The target is a response regulator receiver domain-containing protein from Roseobacteraceae.

Target sequence: MNGKKAFSSRMKVLVVESNQPLAGIWQKHLERHGVEVVLASGYDDATDNLREADFNVLILDAALEDGSALSVADFASYRRPECDVIFVSKNSFFSDGSIFKLCANARAHVSSATKPEDLATMVLHYGQRNS

Starting nanobody, numbered sequentially along its chain: QVQLQESGGGLVQAGGSLRLSCAASGRINSNSALAWFRQTPGKEREFVAAIFLLNGRTLYADSVKGRLTISRGNAKNTVSLQMNVLKPDDTAVYYCAAIIETKDGIDDYWGQGTQVTVSS

Predicted structure:
């Protein structure tokens, strides 16, 4: 019997993903761990959420339909410097990790083929760093 | 397909100044960033400076703040790096990079580099 998330406010995660079924899968796995999840699909709703609330972790698809992933990451680094960013993409296209230099908040770059439960575990790890 | 060409490198005395330029060709959307990196033999490539094309925001490595300035050039998709108060430790090959969002994620493209040598 294990309810070990006892001593701080609930971890809060923003998922920025234009593929709504995929976002829902990630949301489900995170919520099983007691994480509060907010979904956004592009720049406008992502930045609206970042203006209005703190998040421990931002899960950011690098291939948003509106082409806004870099702009969302930049806004997050400026507006919410304590929010850790995890980039997700279908392929690893970064030759030497240069994206981590452009976004001070970036903590990981993972494949979208990563199992949702493994992604959830990674999110829990990074989110605990701020508690 | 993006191609990048650096220019303006050379030999300069310590304390001097140099201006690098980079011209990018191909399709670069407003959600992209243009950046400068540098590398000395036997060391990893080091970030220097970047400019985000959507909003003009700039970012600098701590080691170069106050001495190096990235700015957009007059021509489309051109950036410059103004380098002041140069030190021997600034000696490196300087690379221009474009960090571009695609349908499959974020990709980077690199120029061939331009040598900067700072003599004591």
């Amino acid at each position: 019997m294990n309810g070990k998330k006892a001593f701080s406010s609930r971890m809060k995660v923003l998922v920025v993903e234009s593929n709504q079924p995929l976002a829902g899968i990630w949301q489900k796995h995170l919520e099983r761990h007691g994480v509060e999840v907010v979904l956004a699909s592009g720049y406008d709703d992502a930045t609206d959420n970042l203006r209005e609330a703190d998040f421990n972790v931002l899960i950011l698809d690098a291939a948003l339909e509106d082409g806004s992933a870099l702009s969302v990451a930049d806004f997050a680094s400026y507006r919410r410097p304590e929010c850790d960013v995890i980039f997700v993409s279908k392929n690893s296209f970064f030759s030497d990790g240069s994206i981590f230099k452009l976004c001070a908040n970036a903590r990981a770059h993972v494949s979208s083929a990563t199992k949702p439960e493994d992604l959830a575990t990674m999110v829990l790890h990074y989110g605990q760093r701020n508690s | 397909q993006v191609q990048l060409q650096e220019s303006g490198g050379g030999l300069v005395q310590a304390g001097g100044s140099l201006r690098l330029s980079c011209a990018a060709s191909g399709r670069i959307n407003s959600n992209s960033a243009l950046a400068w990196f540098r590398q000395t033999p036997g060391k990893e490539r080091e970030f220097v400076a970047a400019i985000f094309l959507l909003n003009g925001r700039t970012l600098y490595a701590d080691s170069v703040k106050g001495r190096l300035t990235i700015s957009r050039g007059n021509a489309k998709n051109t950036v410059s790096l103004q380098m002041n108060v140069l030190k021997p430790d600034d000696t490196a090959v300087y690379y221009c990079a474009a960090i571009i969002e695609t349908k499959d994620g974020i990709d980077d493209y690199w120029g061939q580099g331009t040598q900067v040598t700072v003599s004591s």

All structures and changes in binding described here are computational predictions, not experimental observations.

## Trial 1: Position 57

Changing R to K at position 57, in the nanobody's CDR2, is expected to give a weaker binder. R57 lies against the target's D74 and forms a salt bridge with it. Lysine keeps the charge, but this variant cannot be placed reliably on the target, so its contacts are unknown. Arginine's longer reach and broad guanidinium group may be what suits D74. The starting design stays.

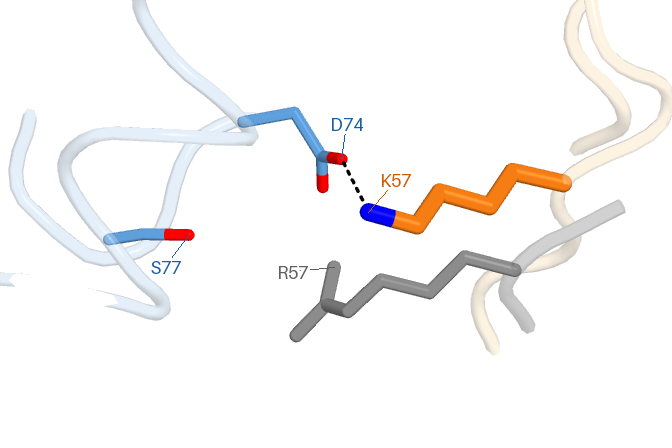
R to K at position 57, with the old side chain in gray, the new one in orange, and target residues D74 and S77 in blue. In every panel, a dashed line is a polar contact in that particular model; the description keeps to bonds found in a majority of the models.

## Trial 2: Position 54

With L to I at position 54, also in CDR2, the nanobody is expected to bind about as well as before. Both isomers only graze the target's S71, so moving the branch point probably matters little. Elsewhere, the binder's I106 loses contact with target F94. Leucine is retained.

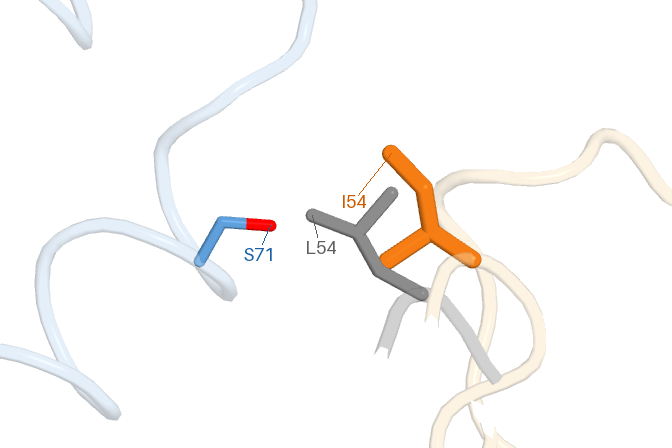
L to I at position 54, beside target residue S71.

## Trial 3: Position 33

A to P at position 33, in CDR1, yields what is expected to be a stronger binder. Alanine scarcely reaches the target's L70, whereas the proline ring rests against it. The binder's F52 now meets L70 too, and its L54 meets target Y43 and S71, although the salt bridge from binder R45 to target D96 is lost.

Proline adds nonpolar surface and restricts the backbone, and either could help seat the loops. This becomes the best design so far.

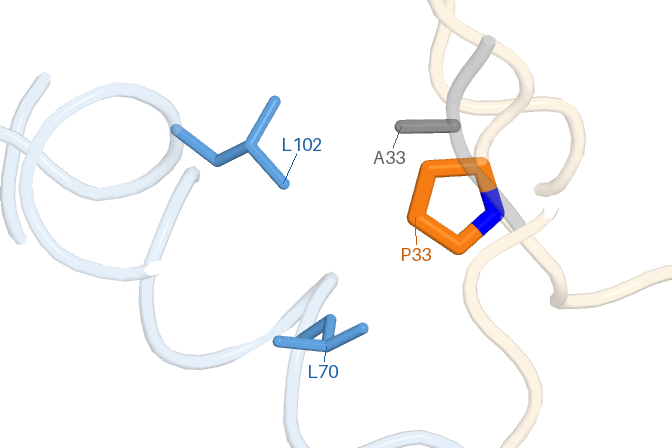
A to P at position 33, with target residues L70 and L102.

## Trial 4: Position 33

After P to N at position 33, the design is expected to be a weaker binder. Asparagine makes only marginal contact with target L70. The binder's L54 also comes away from target Y43 and S71, and its R57 from target Y78. A polar amide is plausibly a poor neighbor for leucine, so proline is carried forward.

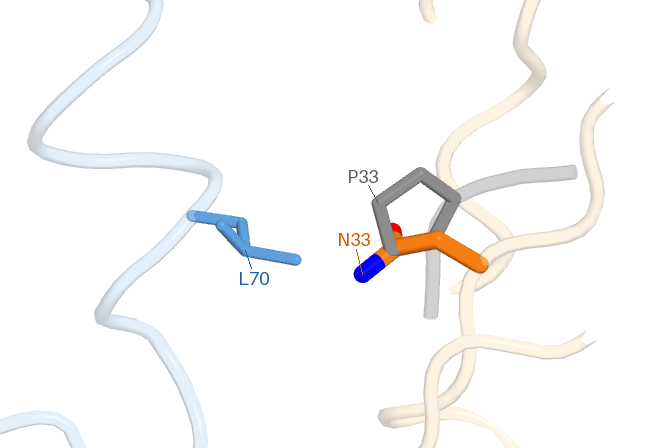
P to N at position 33, next to target residue L70.

## Trial 5: Position 31

The variant with N to H at position 31, in CDR1, is expected to be a much stronger binder. Asparagine touches target G67 and hydrogen-bonds to the backbone of D66. Histidine gives up that bond but nestles among target Y43, G67, S68 and S71, hydrogen-bonding to S71 through both its side chain and its backbone. The imidazole ring offers a flat surface along with polar atoms, which seems to suit this partly aromatic, partly polar patch.

Nearby, the binder's E101 gains contact with target A62 and A63 and trades a hydrogen bond to the backbone of L70 for one to that of A63. Binder L54 eases away from target S71. The best design so far now carries H31 and P33.

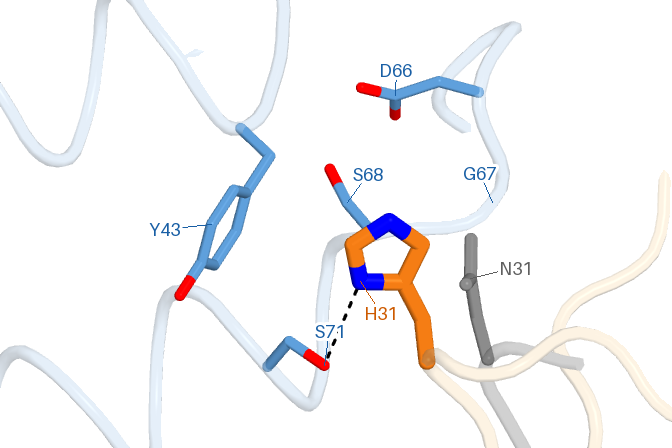
N to H at position 31, among target residues Y43, D66, G67, S68 and S71.

## Trial 6: Position 54

L to I at position 54, now alongside H31 and P33, leaves expected binding essentially unchanged. Leucine leans on target Y43, while isoleucine only brushes Y43 and S71. The binder's F52 gains contact with S71, perhaps offsetting the loss. The change is not kept.

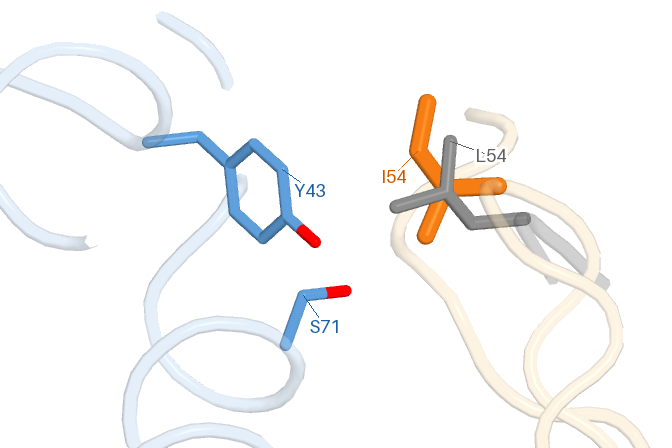
L to I at position 54, with target residues Y43 and S71.

## Trial 7: Position 104

A design with D to E at position 104, in CDR3, is expected to be a comparable binder. D104 forms a backbone-to-backbone hydrogen bond with target N91. Glutamate keeps it, adds a similar bond to K90 and settles against N91. These added contacts bring no predicted gain, and the structure does not make clear why. Aspartate stays.

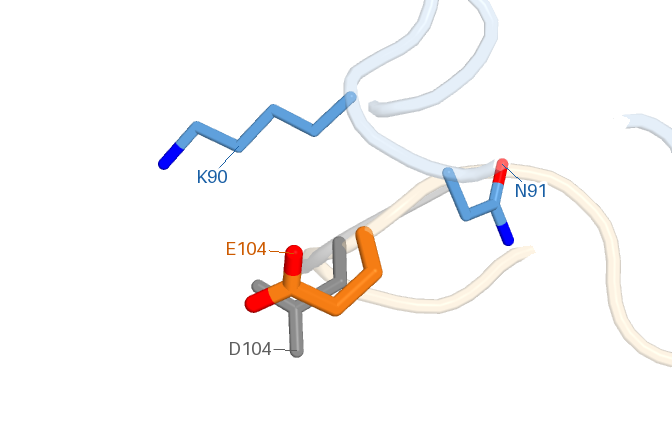
D to E at position 104, near target residues K90 and N91.

## Trial 8: Position 59

Little difference in binding is expected from L to V at position 59, in CDR2. Leucine sits against the target's L102, and the shorter valine only skims L102 and D74. Loosening this contact may be tolerable because the binder's F47 and I99 also cover L102. The best design so far keeps L59.

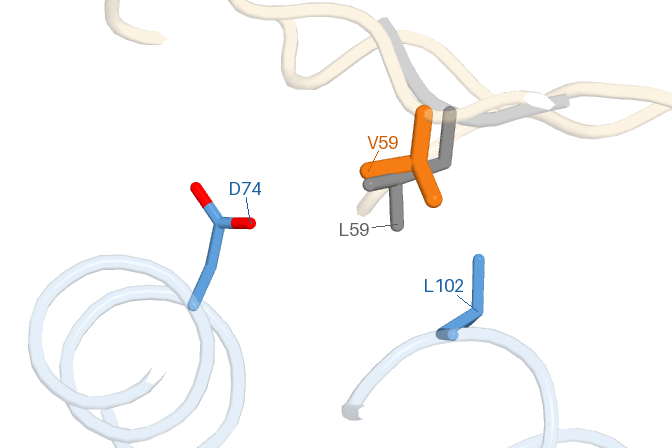
L to V at position 59, with target residues D74 and L102.

## Trial 9: Position 52

F to L at position 52, in CDR2, is expected to make the nanobody a much weaker binder. The phenyl ring lies across target L70 and D74. With leucine, no dependable bound arrangement emerges, so there are no new contacts to compare. Since both residues are hydrophobic, the ring's size and flat shape probably matter here. F52 remains.

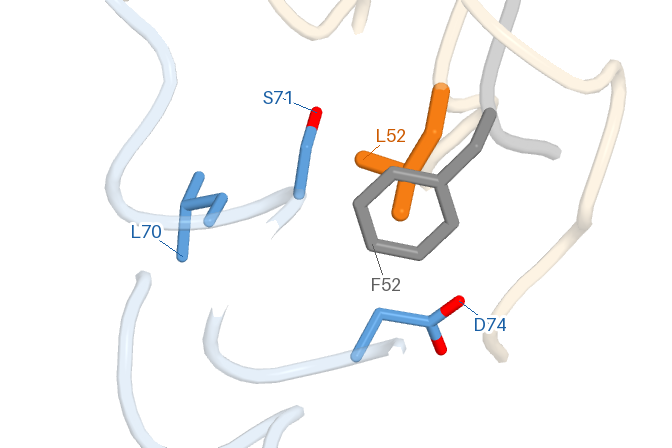
F to L at position 52, with target residues L70, S71 and D74.

## Trial 10: Position 101

Changing E to S at position 101, in CDR3, is expected to produce a stronger binder. Glutamate touches target A62, A63, G67 and A69 and hydrogen-bonds to the backbone of A63, L64, S68 and A69. Serine instead bonds to the backbone of G67 and A69 and fits against L70. The binder's K103 gains contact with target E65, while its D104 loses the backbone bond to N91.

A longer list of contacts need not mean a better design. Burying a carboxylate costs energy, particularly near the target's acidic E65 and D66, and a small neutral hydroxyl may engage this loop more cheaply. S101 joins H31 and P33 in the best design so far.

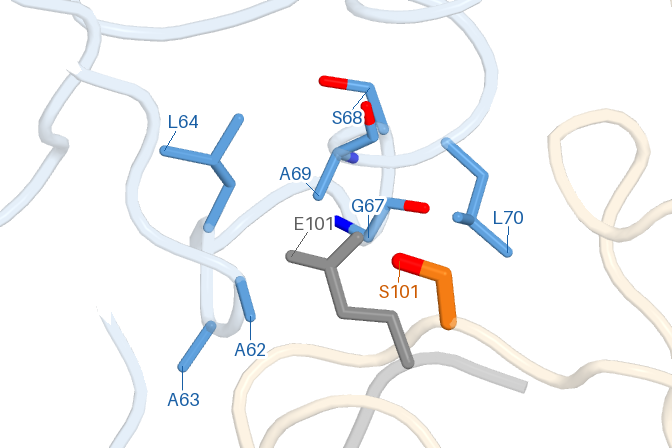
E to S at position 101, with target residues A62, A63, L64, G67, S68, A69 and L70.

## Trial 11: Position 103

With K to R at position 103, in CDR3, the design is expected to be neither a stronger nor a weaker binder. Both side chains lie against target E65, and arginine adds a salt bridge to it. Ion pairs must compete with water, which may explain the lack of benefit. Lysine is kept.

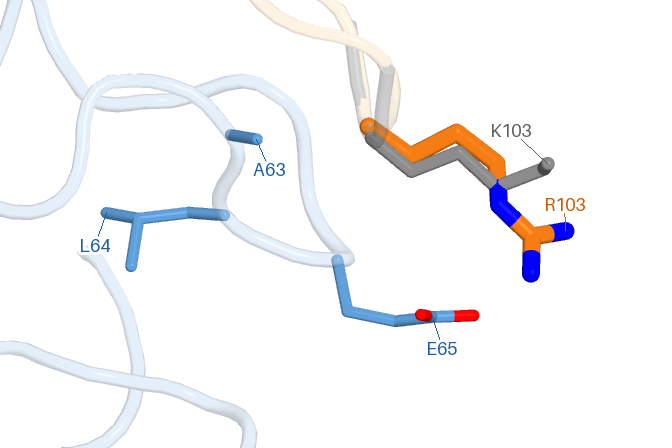
K to R at position 103, beside target residues A63, L64 and E65.

## Trial 12: Position 104

D to S at position 104 is expected to give a binder of similar strength. In the best design so far, D104 has only a glancing contact with target A63, and serine does the same. The negative charge appears to contribute little, and the change is not adopted.

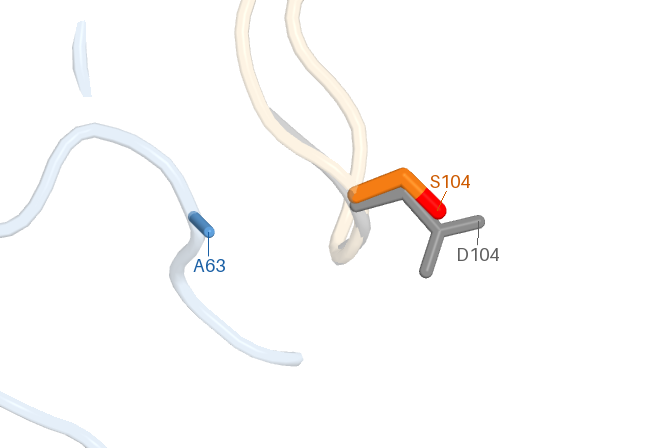
D to S at position 104, near target residue A63.

## Trial 13: Position 104

Expected binding holds steady after D to E at position 104, this time in the presence of S101. Despite its extra length, glutamate hardly reaches target A63, just like aspartate. Together, the trials here suggest a peripheral position with little side-chain preference. D104 stays.

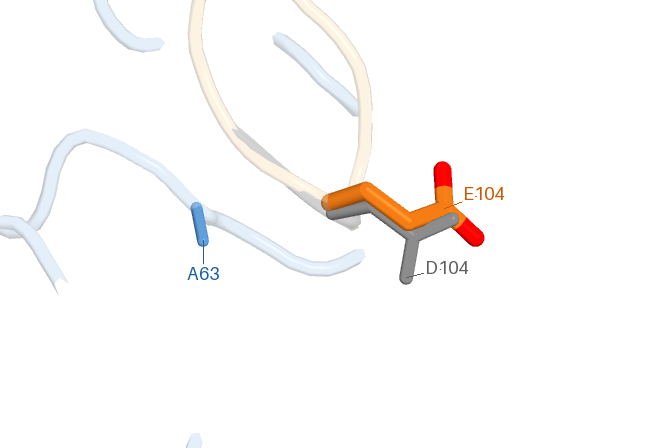
D to E at position 104, near target residue A63.

## Trial 14: Position 31

The nanobody with H to V at position 31 is expected to be a far weaker binder. Valine still touches target G67 and S68, and its backbone hydrogen-bonds to S71. However, it no longer fits against Y43 or S71, and its side chain cannot form hydrogen bonds. Binder S101 also shifts its close contact from target L70 to G67.

New contacts from binder F52 to target S71, and a salt bridge from binder R45 to target D96, do not compensate. Histidine's combination of ring and polarity is the likely missing ingredient, and H31 is retained.

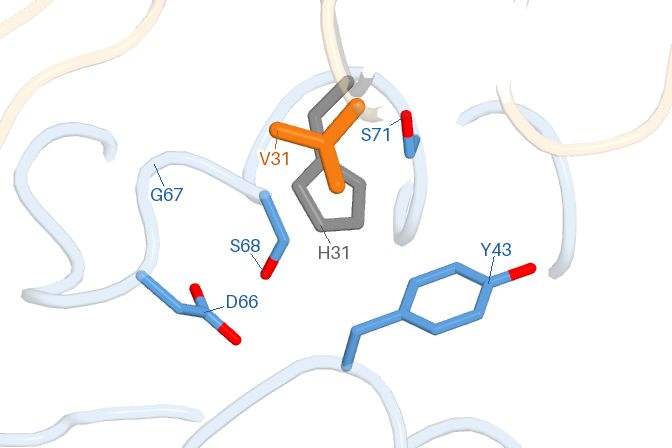
H to V at position 31, among target residues Y43, D66, G67, S68 and S71.

## Trial 15: Position 108

D to E at position 108, in CDR3, should by prediction give an equivalent binder. Either acid rests against target F94, and the longer glutamate also hydrogen-bonds to S98. That bond may merely replace one to water. The design keeps D108.

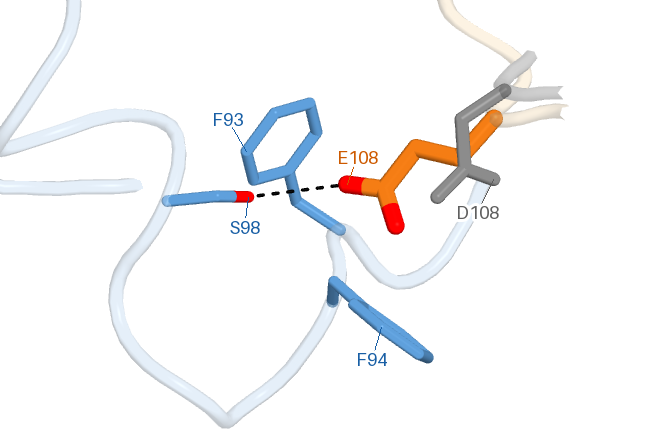
D to E at position 108, with target residues F93, F94 and S98.

## Trial 16: Position 33

P to A at position 33 restores the starting residue, and the result is expected to be a much stronger binder. Proline presses against target L70, while alanine only brushes L70 and L102, so the residue's own contacts do not explain the gain. Its neighbors improve: binder F52 reaches target L102, binder S101 hydrogen-bonds to the backbone of target L70, and binder I106 meets target A69.

Proline is favored over alanine in trial 3, with N31 and E101 present. With H31 and S101, the smaller, less constrained alanine may let the loops settle closer, though the trials do not show which of the two reverses the preference. Alanine is kept.

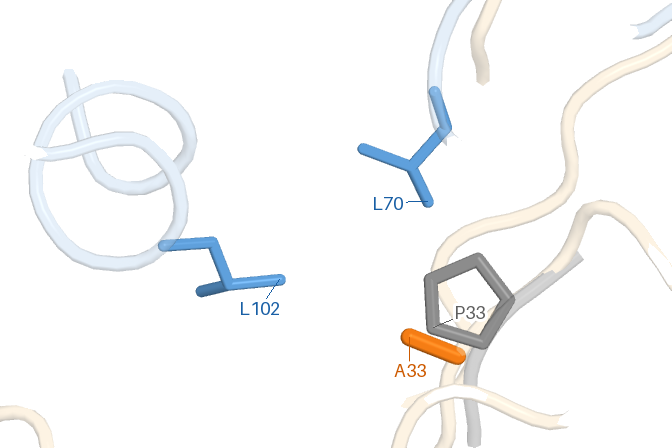
P to A at position 33, with target residues L70 and L102.

## The final design

The best design overall comes from trial 16. It differs from the start by N to H at position 31 and E to S at position 101. Its interface is modelled with confidence, and it is expected to be a much stronger binder than the starting nanobody.

Final sequence: QVQLQESGGGLVQAGGSLRLSCAASGRINSHSALAWFRQTPGKEREFVAAIFLLNGRTLYADSVKGRLTISRGNAKNTVSLQMNVLKPDDTAVYYCAAIISTKDGIDDYWGQGTQVTVSS

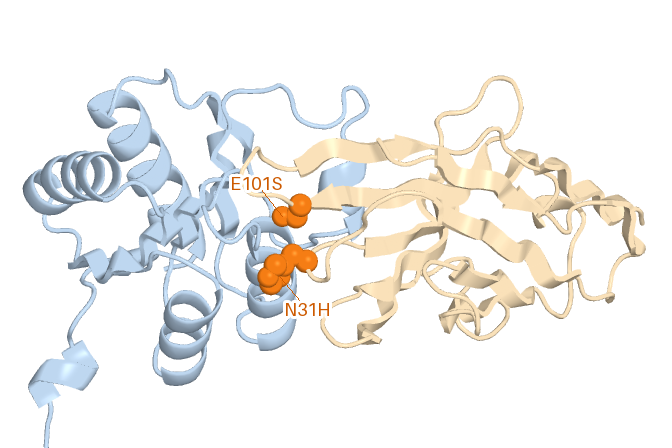
The whole final complex, with the target in pale blue, the binder in pale orange, and the side chains that differ from the start as orange spheres.

## What this target wants from a binder

The predictions favor a binder that covers the target's hydrophobic L70, F93, F94 and L102 with nonpolar side chains. The nanobody's F52, L59, I99 and I106 do this, helped by framework residues F37 and F47. Of these, only positions 52 and 59 are varied: position 52 appears to need its aromatic ring, while position 59 tolerates valine.

Around that patch, the favored binder has histidine at position 31 to meet target Y43 and S71, and arginine at position 57 to pair with target D74. It also has a small, neutral serine at position 101 to hydrogen-bond with the backbone of target G67, A69 and L70. With these in place, alanine is preferred to proline at position 33, which shows why an early choice is worth revisiting.

The predictions argue against valine at binder position 31, asparagine at 33, leucine at 52, lysine at 57 and glutamate at 101. The changes tried at positions 54, 103, 104 and 108 make little predicted difference, even when they add a hydrogen bond or salt bridge.